# Swapping side chains in a minibinder for a Bacillus DUF1878 protein

The target is a DUF1878 domain-containing protein from Bacillus.

Target sequence: MIRYQINIIKELITNNEQPFYIVVVKYLFEEVQVMALLNILSIFKARLENKKIAEFNKNDVLFKKFNINMNSLYAAVEPSVIEFNYYVCKIFYQKIDIKILINSLKEQSIYYSVCSYLLNQIDQKELMSEYSV

Starting binder, the first baseline: METIRFRAPSGDEYELRAESIDGDPFYQRLTLRRLTGDEPLEYVLDFDVEDMSFEAAVPLILFLIR

Structure prediction before any mutation:
Amino acid sequence: MIRYQINIIKELITNNEQPFYIVVVKYLFEEVQVMALLNILSIFKARLENKKIAEFNKNDVLFKKFNINMNSLYAAVEPSVIEFNYYVCKIFYQKIDIKILINSLKEQSIYYSVCSYLLNQIDQKELMSEYSV
Amino acid sequence: METIRFRAPSGDEYELRAESIDGDPFYQRLTLRRLTGDEPLEYVLDFDVEDMSFEAAVPLILFLIR
């Protein structure tokens, strides 16, 4: 736990334009939580491109740790921000603003196209809420 | 395919491997493998270099080192 955060802090000292690393330090994310999050985004990328998801047996232990339903995760269906938020809730033990989280990843160019896709869904939900009668 | 082997301060030996997926030069797989200890561990990141550069991906996976 402490070693992971120290390594992130060292990287921030050498480069101060890393907004996702700031989120990691602020909320004290652990390395396995970060890896689970990144692998969710990787799988979302494959689903968005309609690629057949090869078996991810090497990552299955990680998803099992967080009680993530791999049948749902690996489904050949377009991913959504609602699904993303569900996985974020399972990976992290504290309330995370998913818009802030996704923006921090996008600004650091970490799975940029997936993050843009998810942000667009958030913006559409907010716009529909404003027009709600 | 590129491979680097190294030893962490804990004494554990690691291997970091980078390879193209399906011969696609834009689609990369980073694998960090712990070769020593009671329980071997393997972490994988698959990414499109247009979505995430190696400069972003390598530190993210190397921070897993104990």
């Amino acid at each position: 736990m402490i070693r992971y955060q120290i390594n992130i802090i060292k990287e921030l000292i050498t480069n101060n334009e890393q907004p996702f690393y700031i989120v990691v330090v602020k909320y004290l994310f652990e390395e396995v939580q970060v890896m689970a999050l990144l692998n969710i985004l990787s799988i979302f990328k494959a689903r968005l491109e309609n690629k057949k998801i090869a078996e991810f047996n090497k990552n299955d232990v990680l998803f099992k740790k967080f009680n993530i339903n791999m049948n749902s995760l690996y489904a050949a269906v377009e991913p959504s921000v609602i699904e993303f938020n569900y996985y974020v809730c399972k990976i992290f033990y504290q309330k995370i603003d998913i818009k802030i989280l996704i923006n921090s990843l996008k600004e650091q160019s970490i799975y940029y196209s997936v993050c843009s896709y998810l942000l667009n869904q958030i913006d559409q939900k907010e716009l529909m809420s404003e027009y709600s009668v | 395919m590129e491979t680097i082997r190294f030893r962490a301060p804990s004494g554990d030996e690691y291997e970091l491997r980078a390879e193209s997926i399906d011969g696609d030069p834009f689609y990369q797989r980073l694998t960090l493998r712990r070769l020593t200890g009671d329980e071997p561990l393997e972490y994988v990141l698959d990414f499109d270099v247009e979505d995430m550069s190696f400069e972003a991906a390598v530190p993210l996976i190397l921070f897993l080192i104990r």

Every structure and effect described here is a prediction, and none rests on a binding measurement.

## 1. What happens with proline in place of the binder's Ala56 and lysine in place of Leu60?

The variant is far less likely to bind, by the model, and both swaps are dropped. Leu60, on the binder's helix, normally sits among the target's Phe20, Tyr21, Leu38 and Ile110, while Ala56 only grazes the surface. The variant cannot be placed reliably. Burying a charge in that greasy patch is probably costly, and proline may disturb the helix, but the two effects cannot be separated.

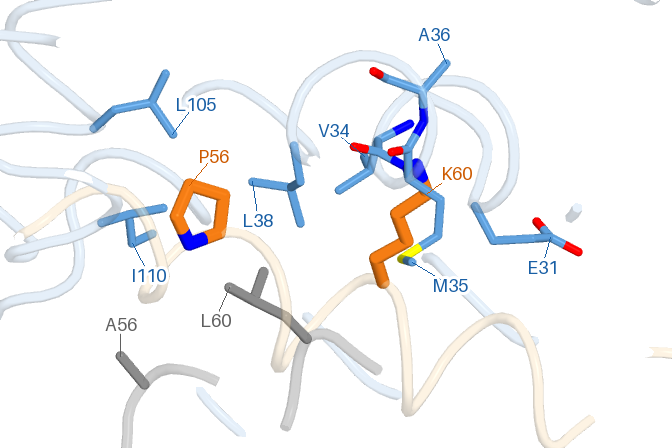
Lys60 and Pro56 are overlaid on the earlier pose near the target's Leu38 and Ile110, with old side chains gray, new ones orange and target residues blue. Dashes in these pictures mark polar contacts in a single prediction; the text counts only contacts that most of the models share.

## 2. How does the binder fare with lysine in place of Glu42?

Predicted binding becomes far less likely, so Glu42 stays. This strand residue forms a salt bridge with the target's Lys58, and after the swap no dependable complex emerges. The likely cause is repulsion between two lysines where opposite charges used to meet.

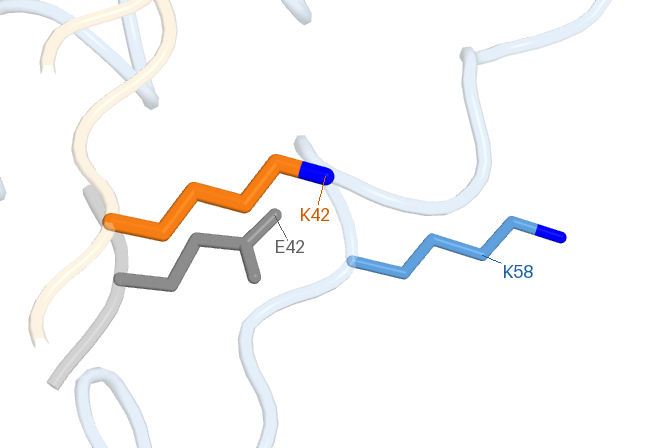
Lysine in place of Glu42 is shown with the target's Lys58.

## 3. What does serine in place of the binder's Asp51 do?

It leaves the design far less likely to bind, by the model, and is rejected. From its loop, Asp51 makes a salt bridge to the target's Lys45, hydrogen bonds to Ser113 and backbone bonds to Tyr111 and Tyr112. With serine, the binder finds no convincing position. A shorter, neutral side chain presumably cannot hold this network together.

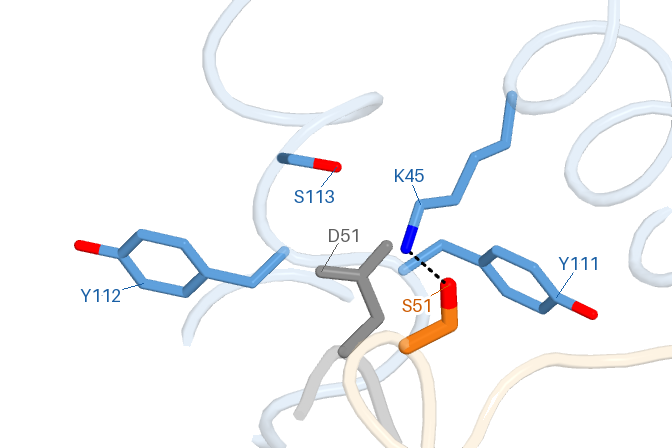
Serine in place of Asp51 appears with the target's Lys45, Tyr111, Tyr112 and Ser113.

## 4. What follows from tryptophan in place of the binder's Tyr43?

The model finds this variant more likely to bind, and it becomes the baseline. Tyrosine rests against the target's Met35, whereas tryptophan also reaches Leu38 and Asn39 and hydrogen bonds to the latter. The larger ring seems to cover this target helix better. The whole binder also moves, giving up some contacts while bringing its Phe63 onto the target's Val24 and its Leu64 onto the target's Val34.

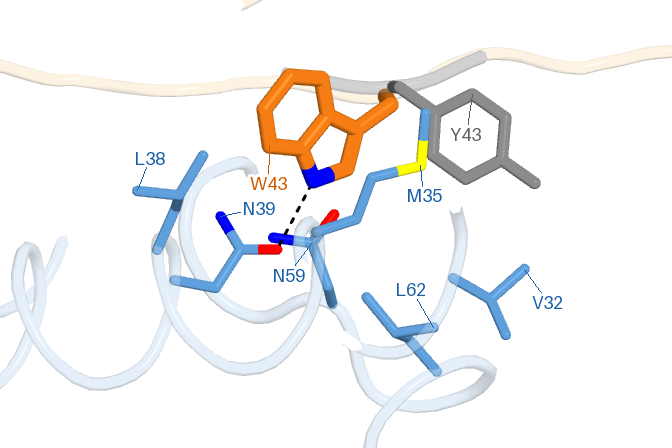
Tryptophan in place of Tyr43 is drawn with the target's Met35, Leu38 and Asn39.

## 5. What is the effect of arginine in place of the binder's Tyr27?

The computed chance of binding hardly moves, and the baseline keeps tyrosine. Hydrogen bonds to the target's Glu49 and Lys51 give way to a positive charge near Lys51. That looks unfavorable, so the indifference suggests this position contributes little.

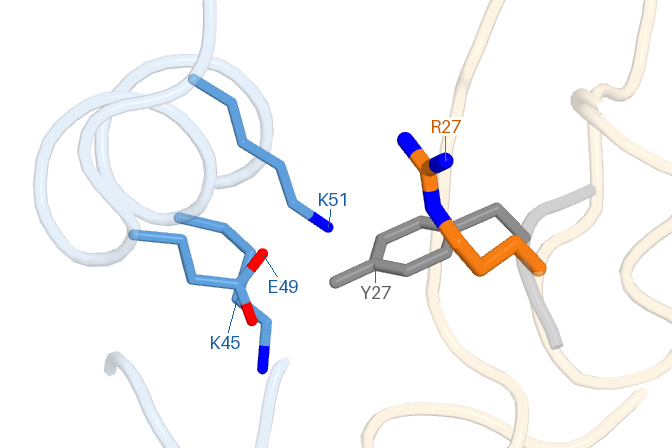
Arginine in place of Tyr27 is shown near the target's Glu49 and Lys51.

## 6. What if the binder has asparagine in place of Asp46?

It is less likely to bind, by the model, so aspartate remains. Backbone bonds to the target's Ser42 and Tyr111 survive, and asparagine adds hydrogen bonds to Asn57 and the backbone of Phe56. However, the binder resettles, and its Trp43 leaves the target's Leu38 and Asn39. The added bonds may come at the expense of the overall fit.

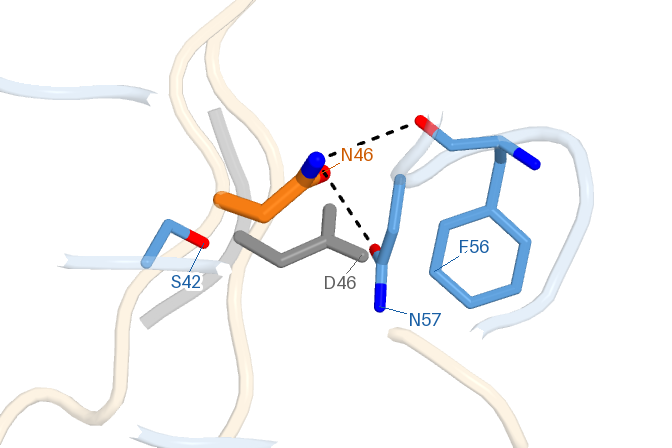
Asparagine in place of Asp46 appears with the target's Ser42, Phe56 and Asn57.

## 7. What comes of arginine in place of the binder's Ala56 and aspartate in place of Pro59?

Binding is predicted to be more likely, and both swaps enter the baseline. The old helix residues scarcely reach the target. Arg56 now lies against the target's Ile110 and hydrogen bonds to the backbone of Gln108, while Asp59 contacts and hydrogen bonds to the target's Tyr21. These additions apparently outweigh the binder's Trp43 trading the target's Leu38 and Asn39 for Glu31, though neither swap can be credited alone.

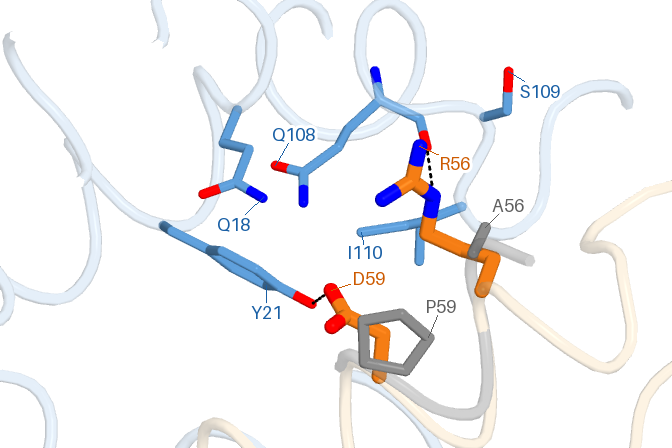
The new Arg56 and Asp59 are shown with the target's Tyr21, Gln108 and Ile110.

## 8. How does the binder respond to arginine in place of Asp59 and methionine in place of Ile61?

By the model, it is about as likely to bind as before, and neither swap is kept. Position 59 exchanges its bonds to the target's Tyr21 for a salt bridge with the target's Glu11, possibly an even trade. Position 61 only brushes the target's Met35 with either side chain.

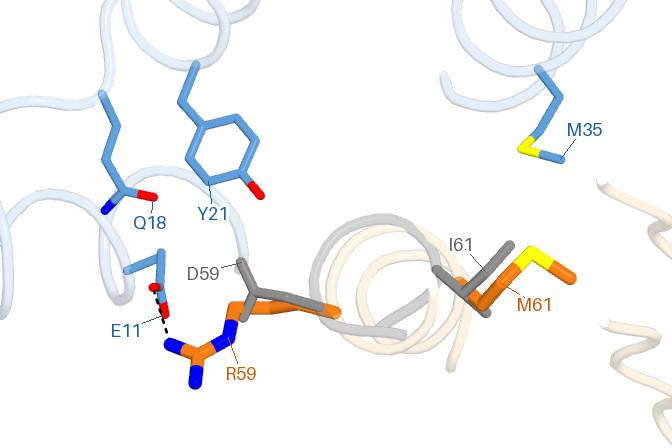
The new Arg59 and Met61 appear with the target's Glu11, Tyr21 and Met35.

## 9. What does arginine in place of the binder's Tyr27 do on the present baseline?

The predicted likelihood of binding stays level, so the baseline stands. Tyrosine here merely skims the target's Ala46 and Lys51. Arginine lies more closely against Lys51, but their like charges may cancel any benefit. A new salt bridge between the binder's Asp48 and the target's Lys45 brings no net gain.

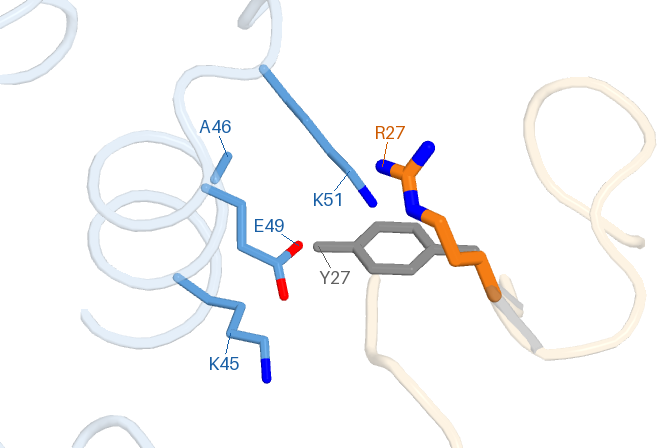
Arginine in place of Tyr27 is drawn with the target's Lys45, Ala46 and Lys51.

## 10. What about glutamine in place of the binder's Tyr27 and phenylalanine in place of Leu45?

The model sees no real change in the chance of binding, and both are set aside. Gln27 stays at the fringe. Leu45 nestles against the target's Met35, Leu38 and Tyr111, whereas phenylalanine makes only glancing contact. The binder repositions, perhaps compensating through a salt bridge from its Arg34 to the target's Glu31 and contact between its Leu41 and the target's Met35.

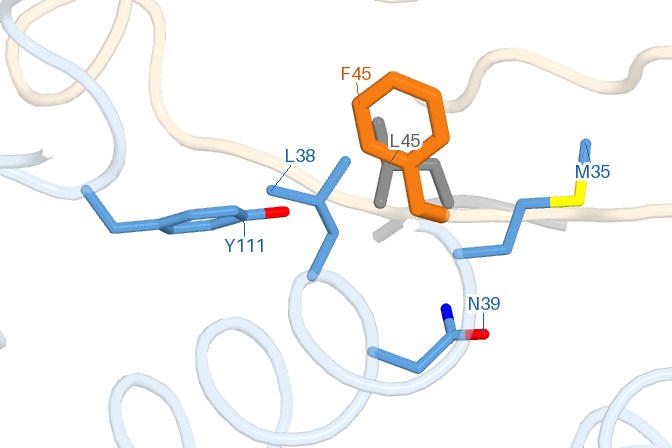
Phenylalanine in place of Leu45 is shown with the target's Met35, Leu38, Asn39 and Tyr111.

## 11. What happens with glutamate in place of both Tyr27 and Arg66 in the binder?

This variant is less likely to bind, by the model, and is discarded. Glu27 gains a salt bridge to the target's Lys51 but sits near the negative Glu49. At the binder's end, Glu66 loses arginine's salt bridge to the target's Glu31 and its contacts with Tyr4 and Ile8. Either swap could account for the decline.

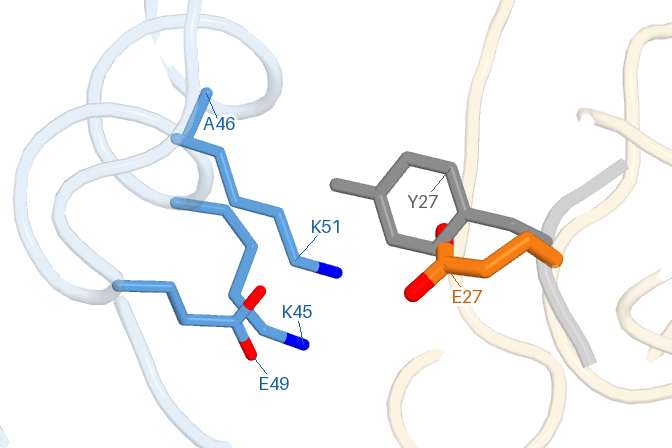
Glutamate in place of Tyr27 appears near the target's Glu49 and Lys51.

## 12. How do phenylalanine in place of Val44 and methionine in place of Phe63 affect the binder?

Together they make predicted binding less likely, so neither is kept. Phe44 retains the backbone bond to the target's Asn39 and adds contact with Asn57, Lys58 and Asn59. Met63 stays on the target's Tyr21 but leaves Val24 for Tyr4, Ile8 and Glu11, and the binder's Asp59 loses its backbone bond to that Tyr21. Touching more residues need not mean fitting better, though the responsible swap is unclear.

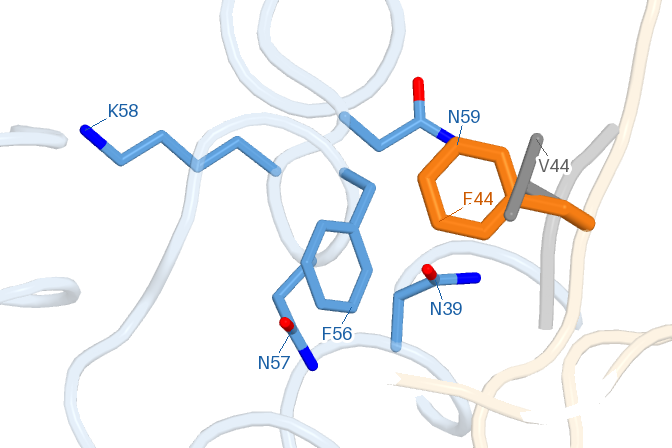
Phenylalanine in place of Val44 is drawn with the target's Asn39, Asn57, Lys58 and Asn59.

## 13. What results from methionine in place of the binder's Phe47 and arginine in place of Asp51?

Binding is far less likely, by the model, and the baseline is unchanged. Phe47 normally leans on the target's Tyr111, and Asp51 pairs with the target's Lys45. The variant has no trustworthy bound arrangement. Arginine probably repels that lysine, in keeping with this position's sensitivity to serine, but losing the aromatic ring may also matter.

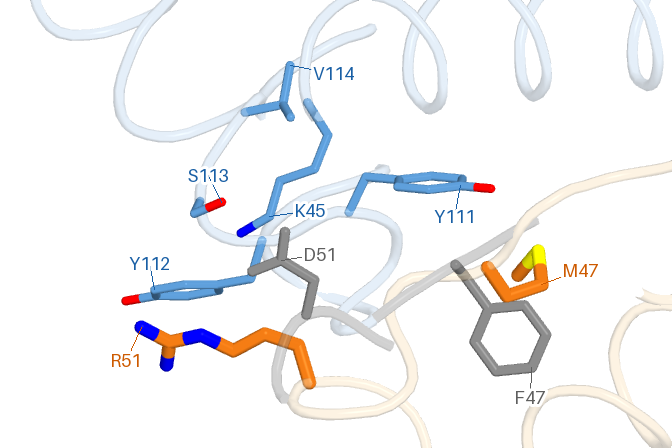
Arg51 and Met47 are overlaid on the earlier pose beside the target's Lys45, Tyr111 and Ser113.

## 14. What changes with serine in place of the binder's Thr36?

The design is about equally likely to bind in the prediction, and threonine stays. Neither loop residue makes lasting contact with the target. The salt bridge from the binder's Glu42 to the target's Lys58 disappears without evident cost, suggesting that the earlier lysine swap did more than remove it.

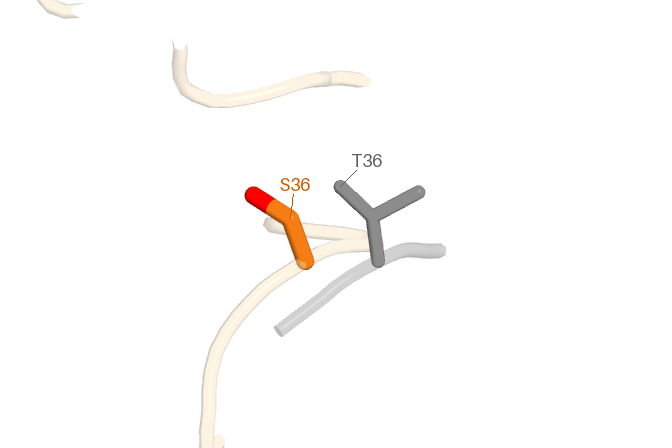
Serine in place of Thr36 is shown with no target residue close enough to draw.

## 15. What if the binder has isoleucine in place of Leu45 and methionine in place of Phe63?

The model rates it less likely to bind, and both swaps are dropped. Isoleucine, which branches nearer the backbone, keeps the target's Met35 but loses Leu38 and Tyr111. Met63 again leaves the target's Val24, and the binder's Asp59 lets go of the target's Tyr21. Poorer fit at either site is plausible.

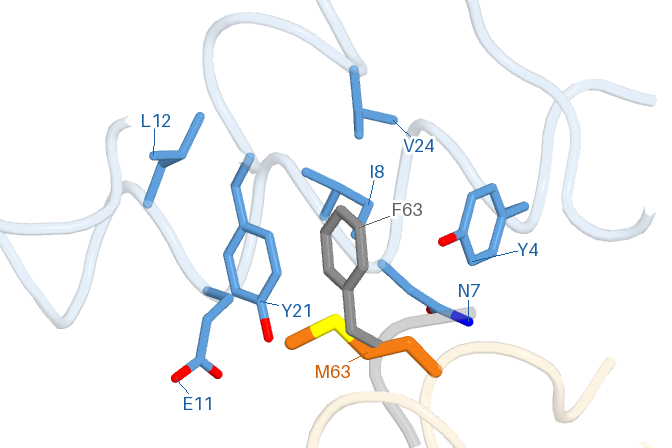
Methionine in place of Phe63 appears with the target's Tyr4, Ile8, Tyr21 and Val24.

## 16. What does glutamine in place of the binder's Tyr27 do alone?

It makes binding neither more nor less likely, by the model, and is not adopted. Glutamine, like tyrosine, only grazes the target's Lys51, which fits a peripheral role for this position.

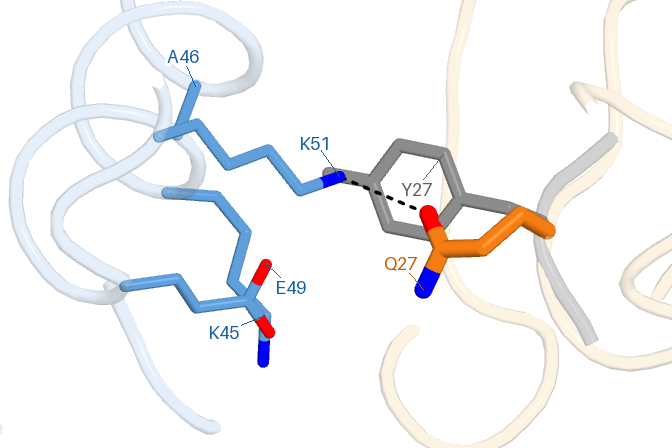
Glutamine in place of Tyr27 is shown near the target's Ala46 and Lys51.

## 17. How does the binder fare with serine in place of Asp46 and methionine in place of Phe63?

Its predicted chance of binding falls, so the baseline holds. Serine preserves the backbone bonds to the target's Ser42 and Tyr111. Met63 once more abandons the target's Val24, while the binder's Asp59 loses its hydrogen bonds to the target's Tyr21 and sits near the like-charged Glu11. The recurring pattern casts suspicion on methionine, although it is never tested alone.

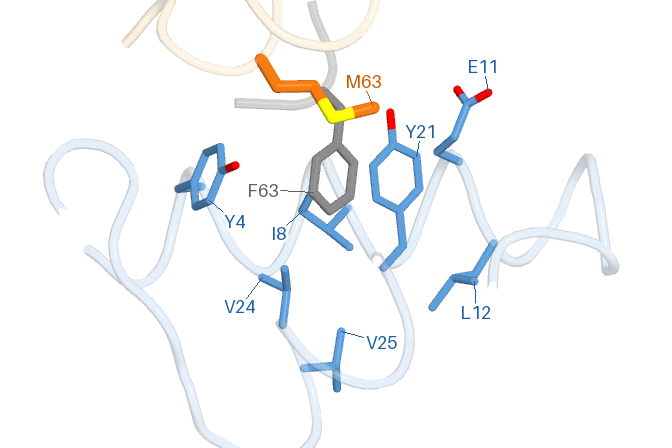
Methionine in place of Phe63 is drawn with the target's Ile8, Glu11, Tyr21 and Val24.

## 18. What follows from asparagine in place of the binder's Arg56 and arginine in place of Asp59?

The pair leaves the design less likely to bind, by the model, and is rejected. Asn56 hydrogen bonds to the target's backbone at Gln108 and Ser109 but lacks arginine's contact with Ile110. Arg59 loses the bonds to the target's Tyr21, this time without gaining a salt bridge. The helix may thus lose support at both positions.

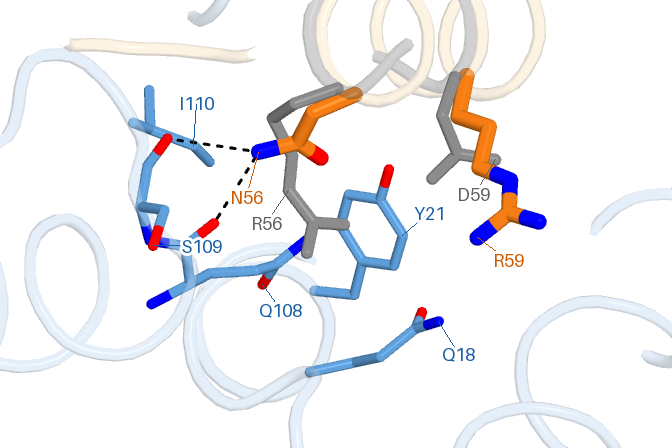
The new Asn56 and Arg59 appear with the target's Tyr21, Gln108, Ser109 and Ile110.

## 19. What comes of valine in place of the binder's Ile21 and isoleucine in place of Leu64?

The variant is more likely to bind, by the model, and becomes the baseline. Position 21 has no persistent target contact either way, and Ile64 meets the target's Glu31, Val34 and Met35 just as leucine does, so the direct contacts do not explain the gain. Adjustments elsewhere may contribute: the binder's Arg34 forms a salt bridge with the target's Glu31, and its Trp43 moves from that glutamate to the target's Leu38.

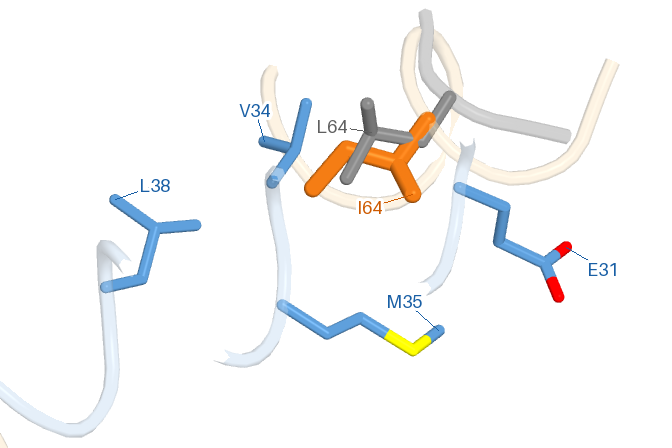
Isoleucine in place of Leu64 is shown with the target's Glu31, Val34 and Met35.

## What this target wants from a binder

The best design carries Val21, Trp43, Arg56, Asp59 and Ile64, and is predicted to be far more likely to bind than the starting one.

Final sequence: METIRFRAPSGDEYELRAESVDGDPFYQRLTLRRLTGDEPLEWVLDFDVEDMSFERAVDLILFIIR

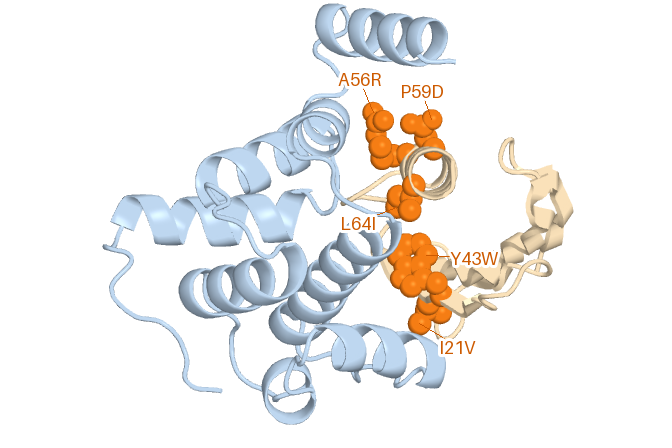
The whole final complex shows the target in pale blue, the binder in pale orange and the side chains that differ from the start as orange spheres.

The predictions favor a binder strand whose positions 44 and 46 make backbone hydrogen bonds to the target's Asn39, Ser42 and Tyr111. Along it, they prefer tryptophan to tyrosine at 43, over the target's Met35 and Leu38, and aspartate to asparagine at 46. They also favor acidic side chains facing the target's lysines: Glu42 opposite Lys58, and the loop's Asp51 between Lys45 and Ser113.

On the binder's helix, the favored pattern is hydrophobic Leu60, Phe63 and Ile64 against the target's patch around Phe20, Tyr21, Val24 and Val34, with Arg56 and Asp59 adding hydrogen bonds alongside. The evidence for these helix positions comes only from paired swaps.

The clearest things to avoid, by the model, are lysine at binder position 42 and the loss of Asp51. Lysine at 60 with proline at 56 is also strongly disfavored, and every variant with methionine at 63 fares worse. Single swaps at the peripheral positions 27 and 36 make little predicted difference.